Design review of a minibinder against NirD

The binder covers a surface of NirD, the small subunit of nitrite reductase from Bacillales, where loops carrying leucine, isoleucine and proline lie among acidic side chains from neighbouring helices and strands. All structures and binding outcomes described here are computed, and none has been measured.

Target sequence: MTTQQSAIYYPAGEIEEFLPQIGRVVEVKGQSLAVFRTSDGTIFAAENRSPHPKGGPLAEGMVSGYDLYDPLYDWKIDLNTGLVQAPDQGQVRMYPVKIENGQVWIAI

Starting binder, 77 residues: MSEEERRRFYRHKRKRLRFVMMLAEQILEEPELTEVQIRWLREIFEMAAKLLEQFPADEEDRRRYEELKERFRRRLQ

Predicted structure:
């Protein structure tokens, strides 16, 4: 079990800055993250690197529902888990997100 | 860049262009546009303009872009 003692949350922008279904690159503590807002308003933060070795930056992937498709190879990623869905395999690191007073916060 | 890599790159940019234009069209179907939605549309058209420079977009894609941009302009009046 990976231990998470305490999370430090960093500001990532106001929720209104996040266009639905389009990924946005957010730099947090020197890390490049791909941040997605689903059509129902949920915010997900992932590393900005495709789980496919030759895939493009994950922020350029398309979102439909809670599915994220890798930019170049269309590997289907479940935004809730970061897992690549069958028939492919892999995973993407996901980061905790919270929203307070319209501000998006991301834990690294 | 190999021919296969170029084809995949262009396919991605074309798909991305068509996706952002679909989103613009969906937002433009709203009977009223909020200030936030207007800001999103501006961002979408900026993205689309950049994408049009990144692959050999066909005339249909360029025409659709212009038609959607005109619809947006009319909504601001």
């Amino acid at each position: 079990m990976t231990t998470q003692q305490s999370a430090i949350y960093y500001p990532a922008g106001e929720i209104e800055e996040f266009l639905p279904q389009i990924g946005r690159v957010v730099e947090v503590k020197g890390q490049s993250l791909a941040v997605f807002r689903t059509s129902d308003g949920t915010i997900f933060a992932a590393e900005n690197r495709s789980p496919h070795p030759k895939g493009g930056p994950l922020a350029e992937g398309m979102v439909s529902g809670y599915d994220l498709y890798d930019p170049l190879y269309d590997w289907k990623i479940d935004l809730n888990t970061g897992l690549v869905q069958a028939p492919d395999q892999g995973q993407v690191r996901m980061y905790p997100v919270k929203i307070e007073n319209g501000q998006v916060w991301i834990a690294i | 860049m190999s021919e296969e890599e170029r084809r995949r790159f262009y396919r991605h940019k074309r798909k991305r262009l068509r996706f952002v234009m679909m989103l613009a069209e969906q937002i433009l179907e709203e009977p009223e546009l909020t200030e936030v939605q207007i800001r999103w549309l501006r961002e979408i058209f900026e993205m689309a303009a950049k994408l049009l420079e990144q692959f050999p977009a066909d005339e249909e894609d360029r025409r659709r872009y212009e038609e959607l941009k005109e619809r947006f302009r009319r909504r601001l009046q």

The binder uses two helices. On the first, R8, H12, K13, K15 and R16 face target E60 and the stretch from P71 to D74, while F19 and L23 gather around target I22. On the second, V36, W40, E43, I44 and M47 follow the target from E16 to R24. Each variant is made from, and compared with, the incumbent, the best design so far. Replacements always refer to the binder.

F9Y scores about level with the starting design. On the first helix, F9 has no lasting contact, and tyrosine only grazes target L72, so its hydroxyl seems to have little to do.

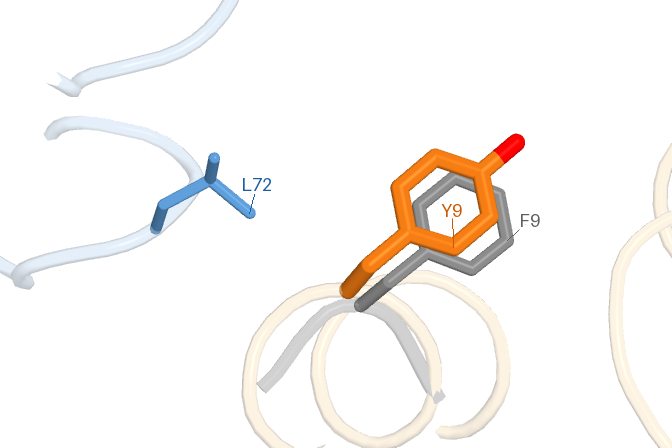
F9Y beside target L72, with the old side chain gray, the new one orange and target residues blue. The close-ups each come from a single predicted structure, whose polar contacts are dashed; the text follows the consensus of the predictions, so the two can differ.

W40V is predicted to bind worse. The tryptophan, on the second helix, donates a hydrogen bond to the backbone of target E16 and lies against L19 and P20. Valine touches target E17 and L19, but loses P20 and has no side-chain donor, which probably explains the drop.

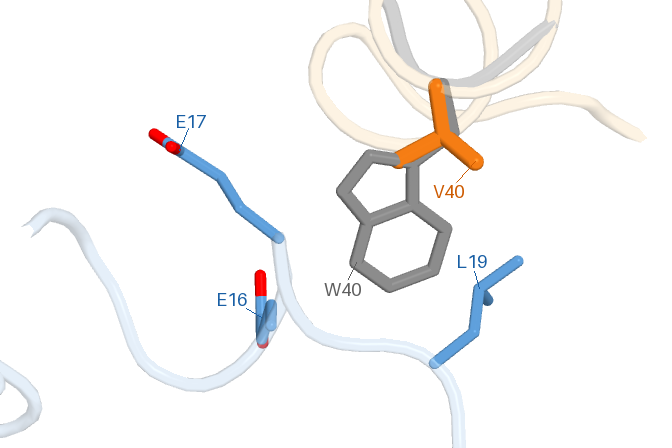
W40V with target E16, E17 and L19, the old binder laid onto the new pose.

H12A leaves predicted binding about the same. The histidine hydrogen-bonds to target E60 and the backbone of P71 and rests against L72, whereas alanine merely brushes P71 and L72. The contacts do not explain why losing so much costs so little.

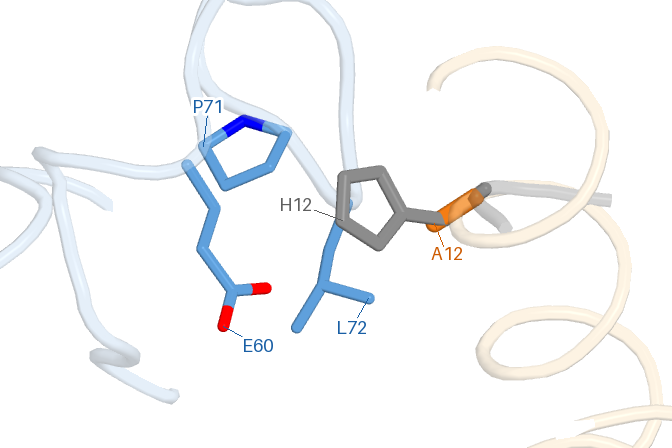
H12A with target E60, P71 and L72.

W40E with M47E scores far below the incumbent. Binder position 40 keeps only a faint contact with target L19, and position 47 lets go of target I22. Carboxylates are likely poor partners for this nonpolar loop, though the loss cannot be divided between them.

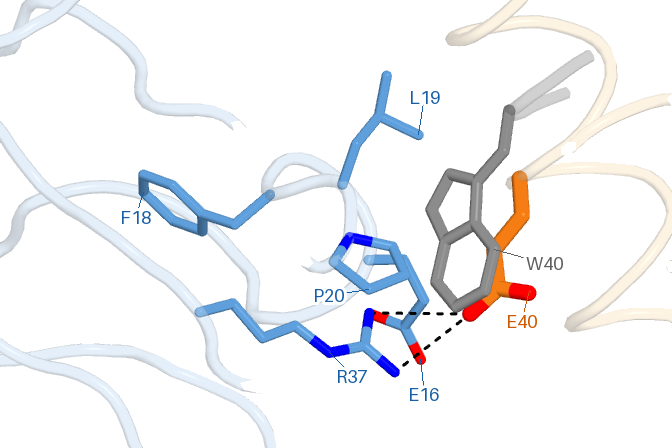
W40E with target E16, F18, L19, P20 and R37.

Together, H12V and L23K are expected to hurt. Valine stays against target P71 and L72 without histidine's hydrogen bonds, and lysine keeps leucine's contact with target I22 while bonding to Q21. Elsewhere, binder R8 loses its bond to the backbone of target L72, and binder V36 leaves target E16. Since alanine is tolerated at position 12, the missing histidine bonds alone are an unlikely cause.

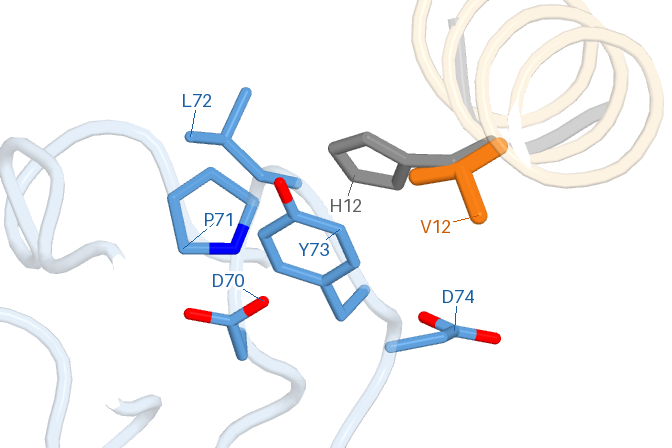
H12V with target D70 through D74, the old binder laid onto the new pose.

H12E alone is predicted to impair binding. Of histidine's partners, glutamate retains only target L72, and it sits close to target D74. The bond from binder R8 to the target backbone also disappears. Repulsion between the acids could explain why glutamate costs something where alanine does not.

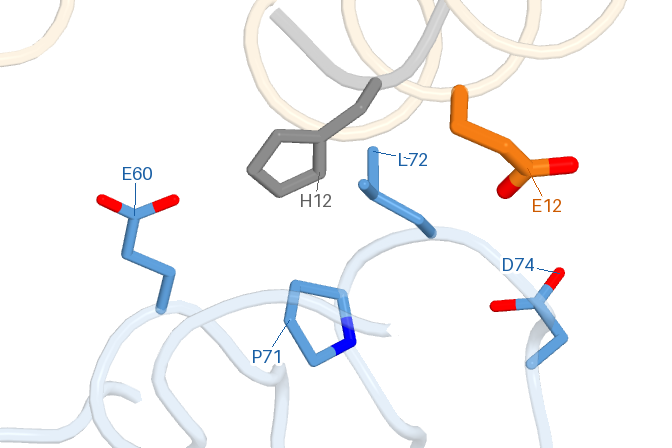
H12E with target E60, P71, L72 and D74.

A variant carrying R16P and W40F is predicted to bind far worse. The original residues meet target E60 and the region from E16 to P20, respectively, but the variant cannot be placed reliably. Proline may disrupt the first helix, and phenylalanine lacks the indole's hydrogen-bond donor; either could contribute.

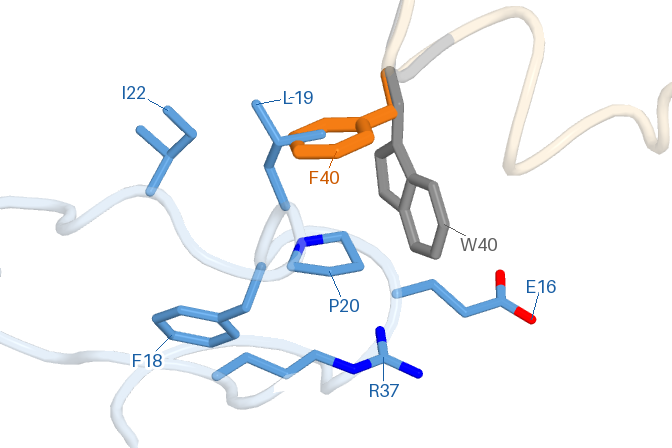
W40F with target E16, L19, P20 and their neighbours, the variant laid onto the earlier design's pose.

R16I also scores far below the incumbent. Arginine lies along target E60, while the isoleucine variant has no trustworthy binding position from which to read contacts. A branched, uncharged side chain plausibly suits this acidic spot poorly.

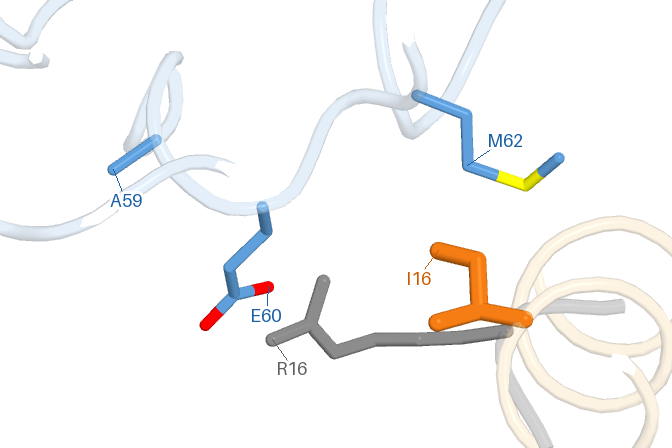
R16I with target A59, E60 and M62.

Combining F19E with W40N is expected to hurt greatly. Binder F19 ordinarily nestles against target Q21, I22 and M62, and binder W40 covers target L19 and P20. With both rings replaced by polar groups, the modelled complex becomes uncertain. Lost nonpolar burial is a likely reason, but neither replacement is isolated.

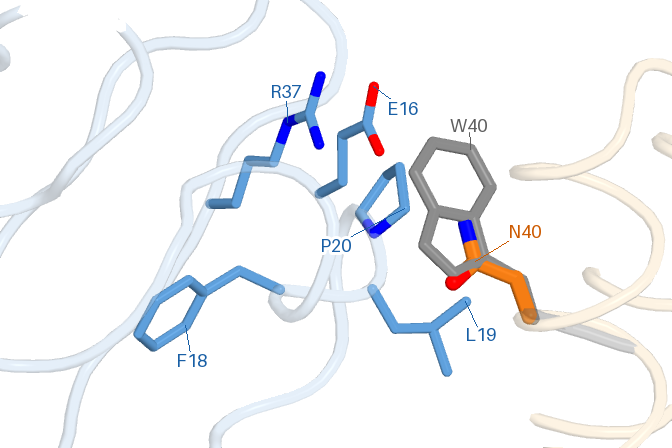
W40N with target E16, F18, L19, P20 and R37, the variant laid onto the earlier design's pose.

H12E with W40E is predicted to impair binding severely. No dependable arrangement replaces the histidine's contacts around target P71 or the tryptophan's around target L19. Each helix gains a negative charge facing an already acidic surface, which may account for the result.

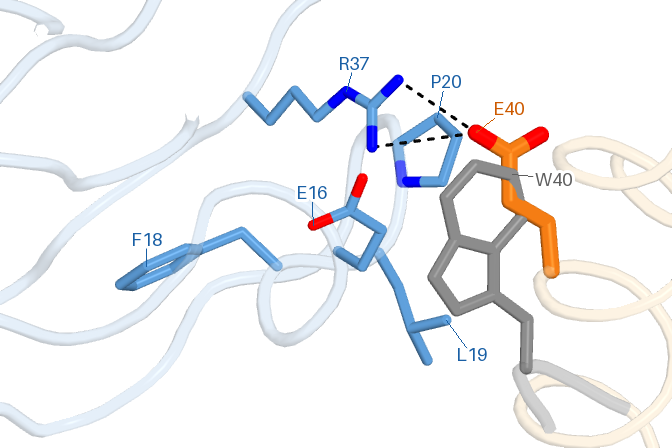
W40E with target residues E16, F18, L19, P20 and R37.

R39K makes no clear difference to predicted binding. On the second helix, the arginine has no persistent partner in this design, and lysine only skims target E17. The charge is preserved, and the starting design remains the incumbent.

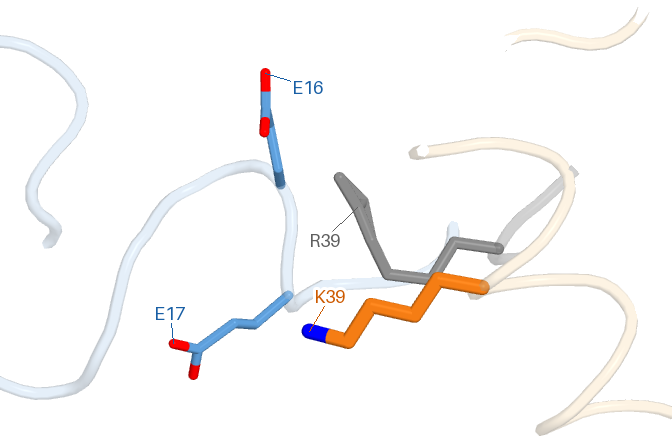
R39K with target E16 and E17.

R16K scores above the incumbent. Where arginine simply rests against target E60, lysine forms a salt bridge with it and also contacts target M62, although binder H12 gives up its hydrogen bond to that glutamate. The shorter side chain seems to place its positive charge better, something neither isoleucine nor proline can offer. R16K is carried forward.

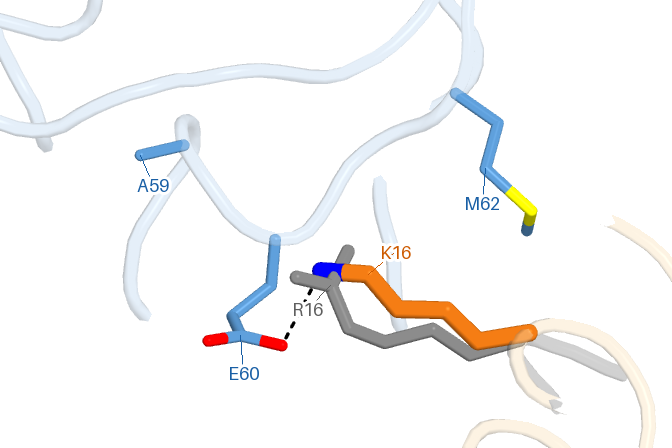
R16K with target A59, E60 and M62.

D58S is expected neither to help nor to hurt. This binder loop position has no regular contact with the target as either aspartate or serine, and the replacement is not kept.

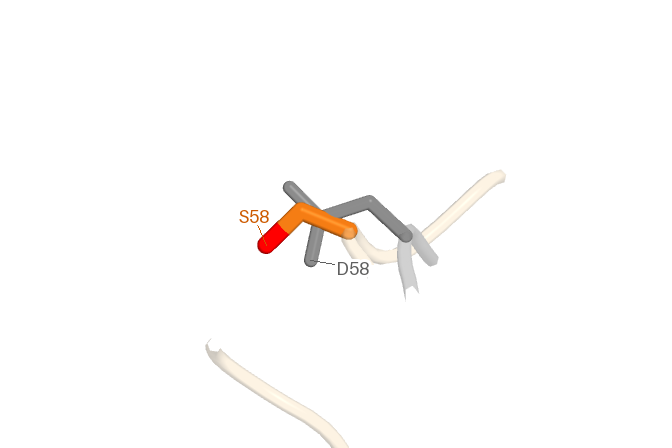
D58S, with no target residue close enough to be drawn.

F9Y paired with I44Y is predicted to improve binding. Binder position 9 only grazes target L72, before and after. On the second helix, Y44 preserves isoleucine's contact with target L19 and adds a hydrogen bond to the backbone of P20. Binder K16 gains a bond to the backbone of target E60, while binder V20 eases away from target I22. The earlier neutral result for F9Y points to I44Y as the likelier cause, though it is not tested alone. Both replacements join the incumbent.

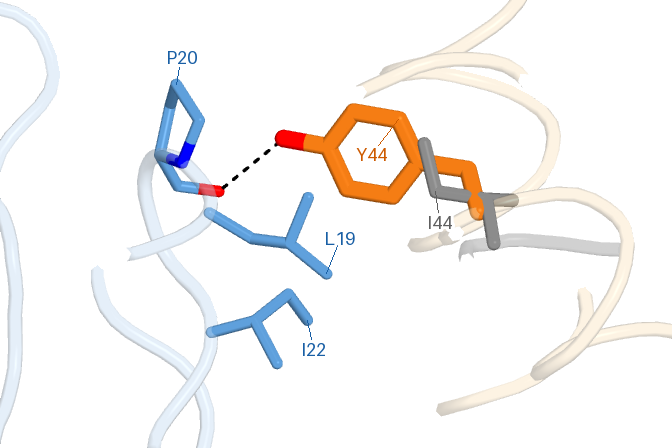
I44Y with target L19, P20 and I22.

W40Y with the reversion Y44I scores far below this incumbent. Tyrosine at binder position 40 keeps the bond to the backbone of target E16, still covers L19 and P20, and hydrogen-bonds to R37, which the tryptophan touches. Isoleucine loses the bond to target P20, and binder E43 loses contact with target L19. Undoing Y44 may well matter, but the smaller ring at position 40 may share the cost.

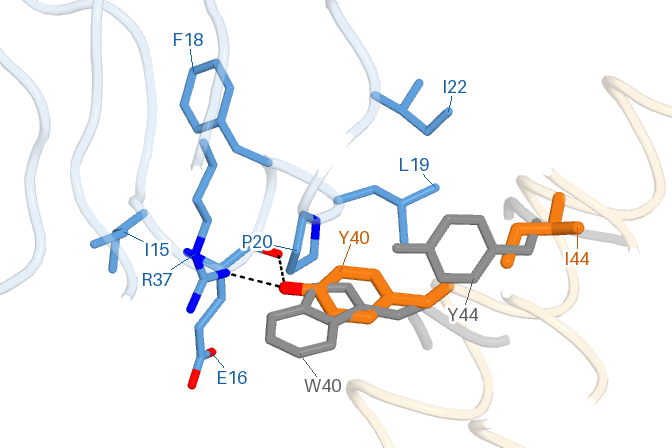
W40Y and Y44I with target E16, L19, P20, R37 and their neighbours.

With V36N and M47Y, the design is predicted to bind worse. Asparagine loosens valine's contact with target E16, while tyrosine meets target I22 as methionine does. Binder R8 gains contact with target L72, but binder K16 loses its salt bridge to target E60. That loss on the other helix suggests a shift in seating, which either replacement could cause.

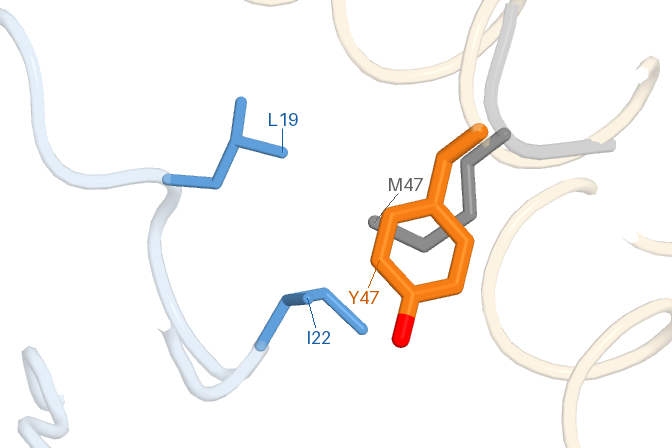
M47Y with target L19 and I22.

W40L is expected to hurt. Leucine holds on to target P20 but gives up L19, R37 and the backbone bond to E16, and binder V36 also parts from target E16. As with valine, nonpolar character alone appears insufficient without the indole's breadth and donor.

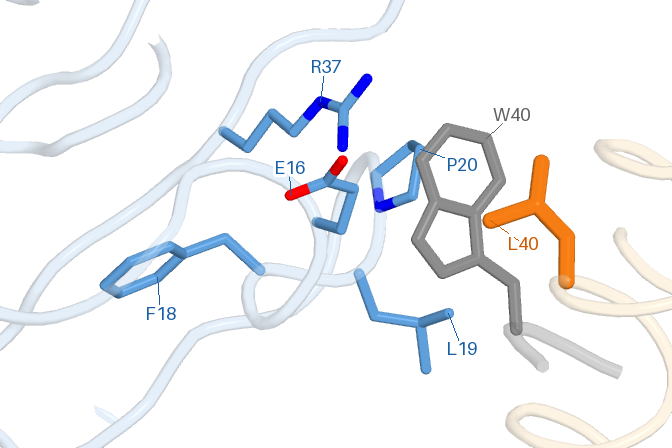
W40L with target E16, F18, L19, P20 and R37.

V20M with R39G scores about the same as the incumbent. Methionine sits more fully against target I22, while glycine removes the salt bridge that binder R39 makes with target E16 in the incumbent. Binder H12 regains its bond to target E60, and binder K16 trades its bond to that residue's backbone for contact with target I22. Gains and losses may cancel, and neither replacement is kept.

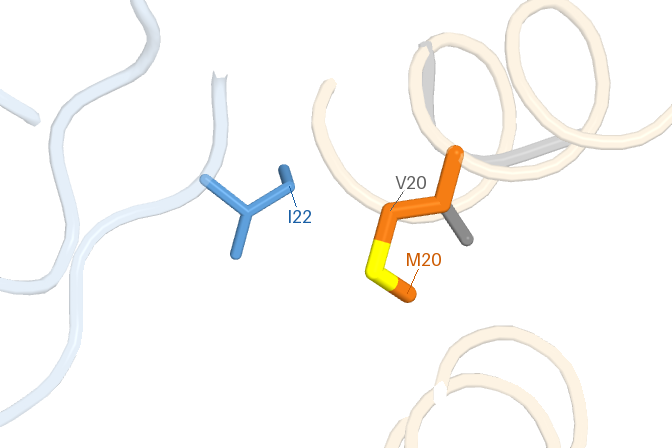
V20M with target I22.

The best design overall carries F9Y, R16K and I44Y. It is predicted to bind far better than the start, and its interface is modelled with confidence.

Final binder sequence: MSEEERRRYYRHKRKKLRFVMMLAEQILEEPELTEVQIRWLREYFEMAAKLLEQFPADEEDRRRYEELKERFRRRLQ

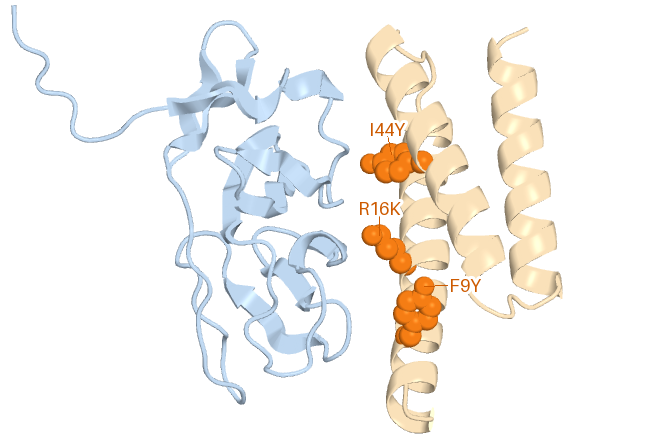
The whole final complex, with the target pale blue, the binder pale orange and the side chains that differ from the start as orange spheres.

On the binder's second helix, the predictions favor aromatic side chains that cover target L19 while hydrogen-bonding to the nearby backbone: tryptophan at position 40 and, with less direct evidence, tyrosine at 44. Every variant that replaces W40 scores lower. On the first helix, they favor lysine at 16, reaching target E60 and M62, alongside the salt bridges from binder K13 to target E60 and from binder K15 to target D74, which no variant tests. Nonpolar binder residues F19, L23 and M47 surround target I22 and appear worth keeping, although each is replaced only in combination.

Binder positions 9, 39 and 58 tolerate the replacements tried, and position 12 accepts alanine. The predictions argue against acidic side chains at binder position 12 or facing the target's nonpolar loop, isoleucine or proline at binder position 16, and smaller substitutes for W40.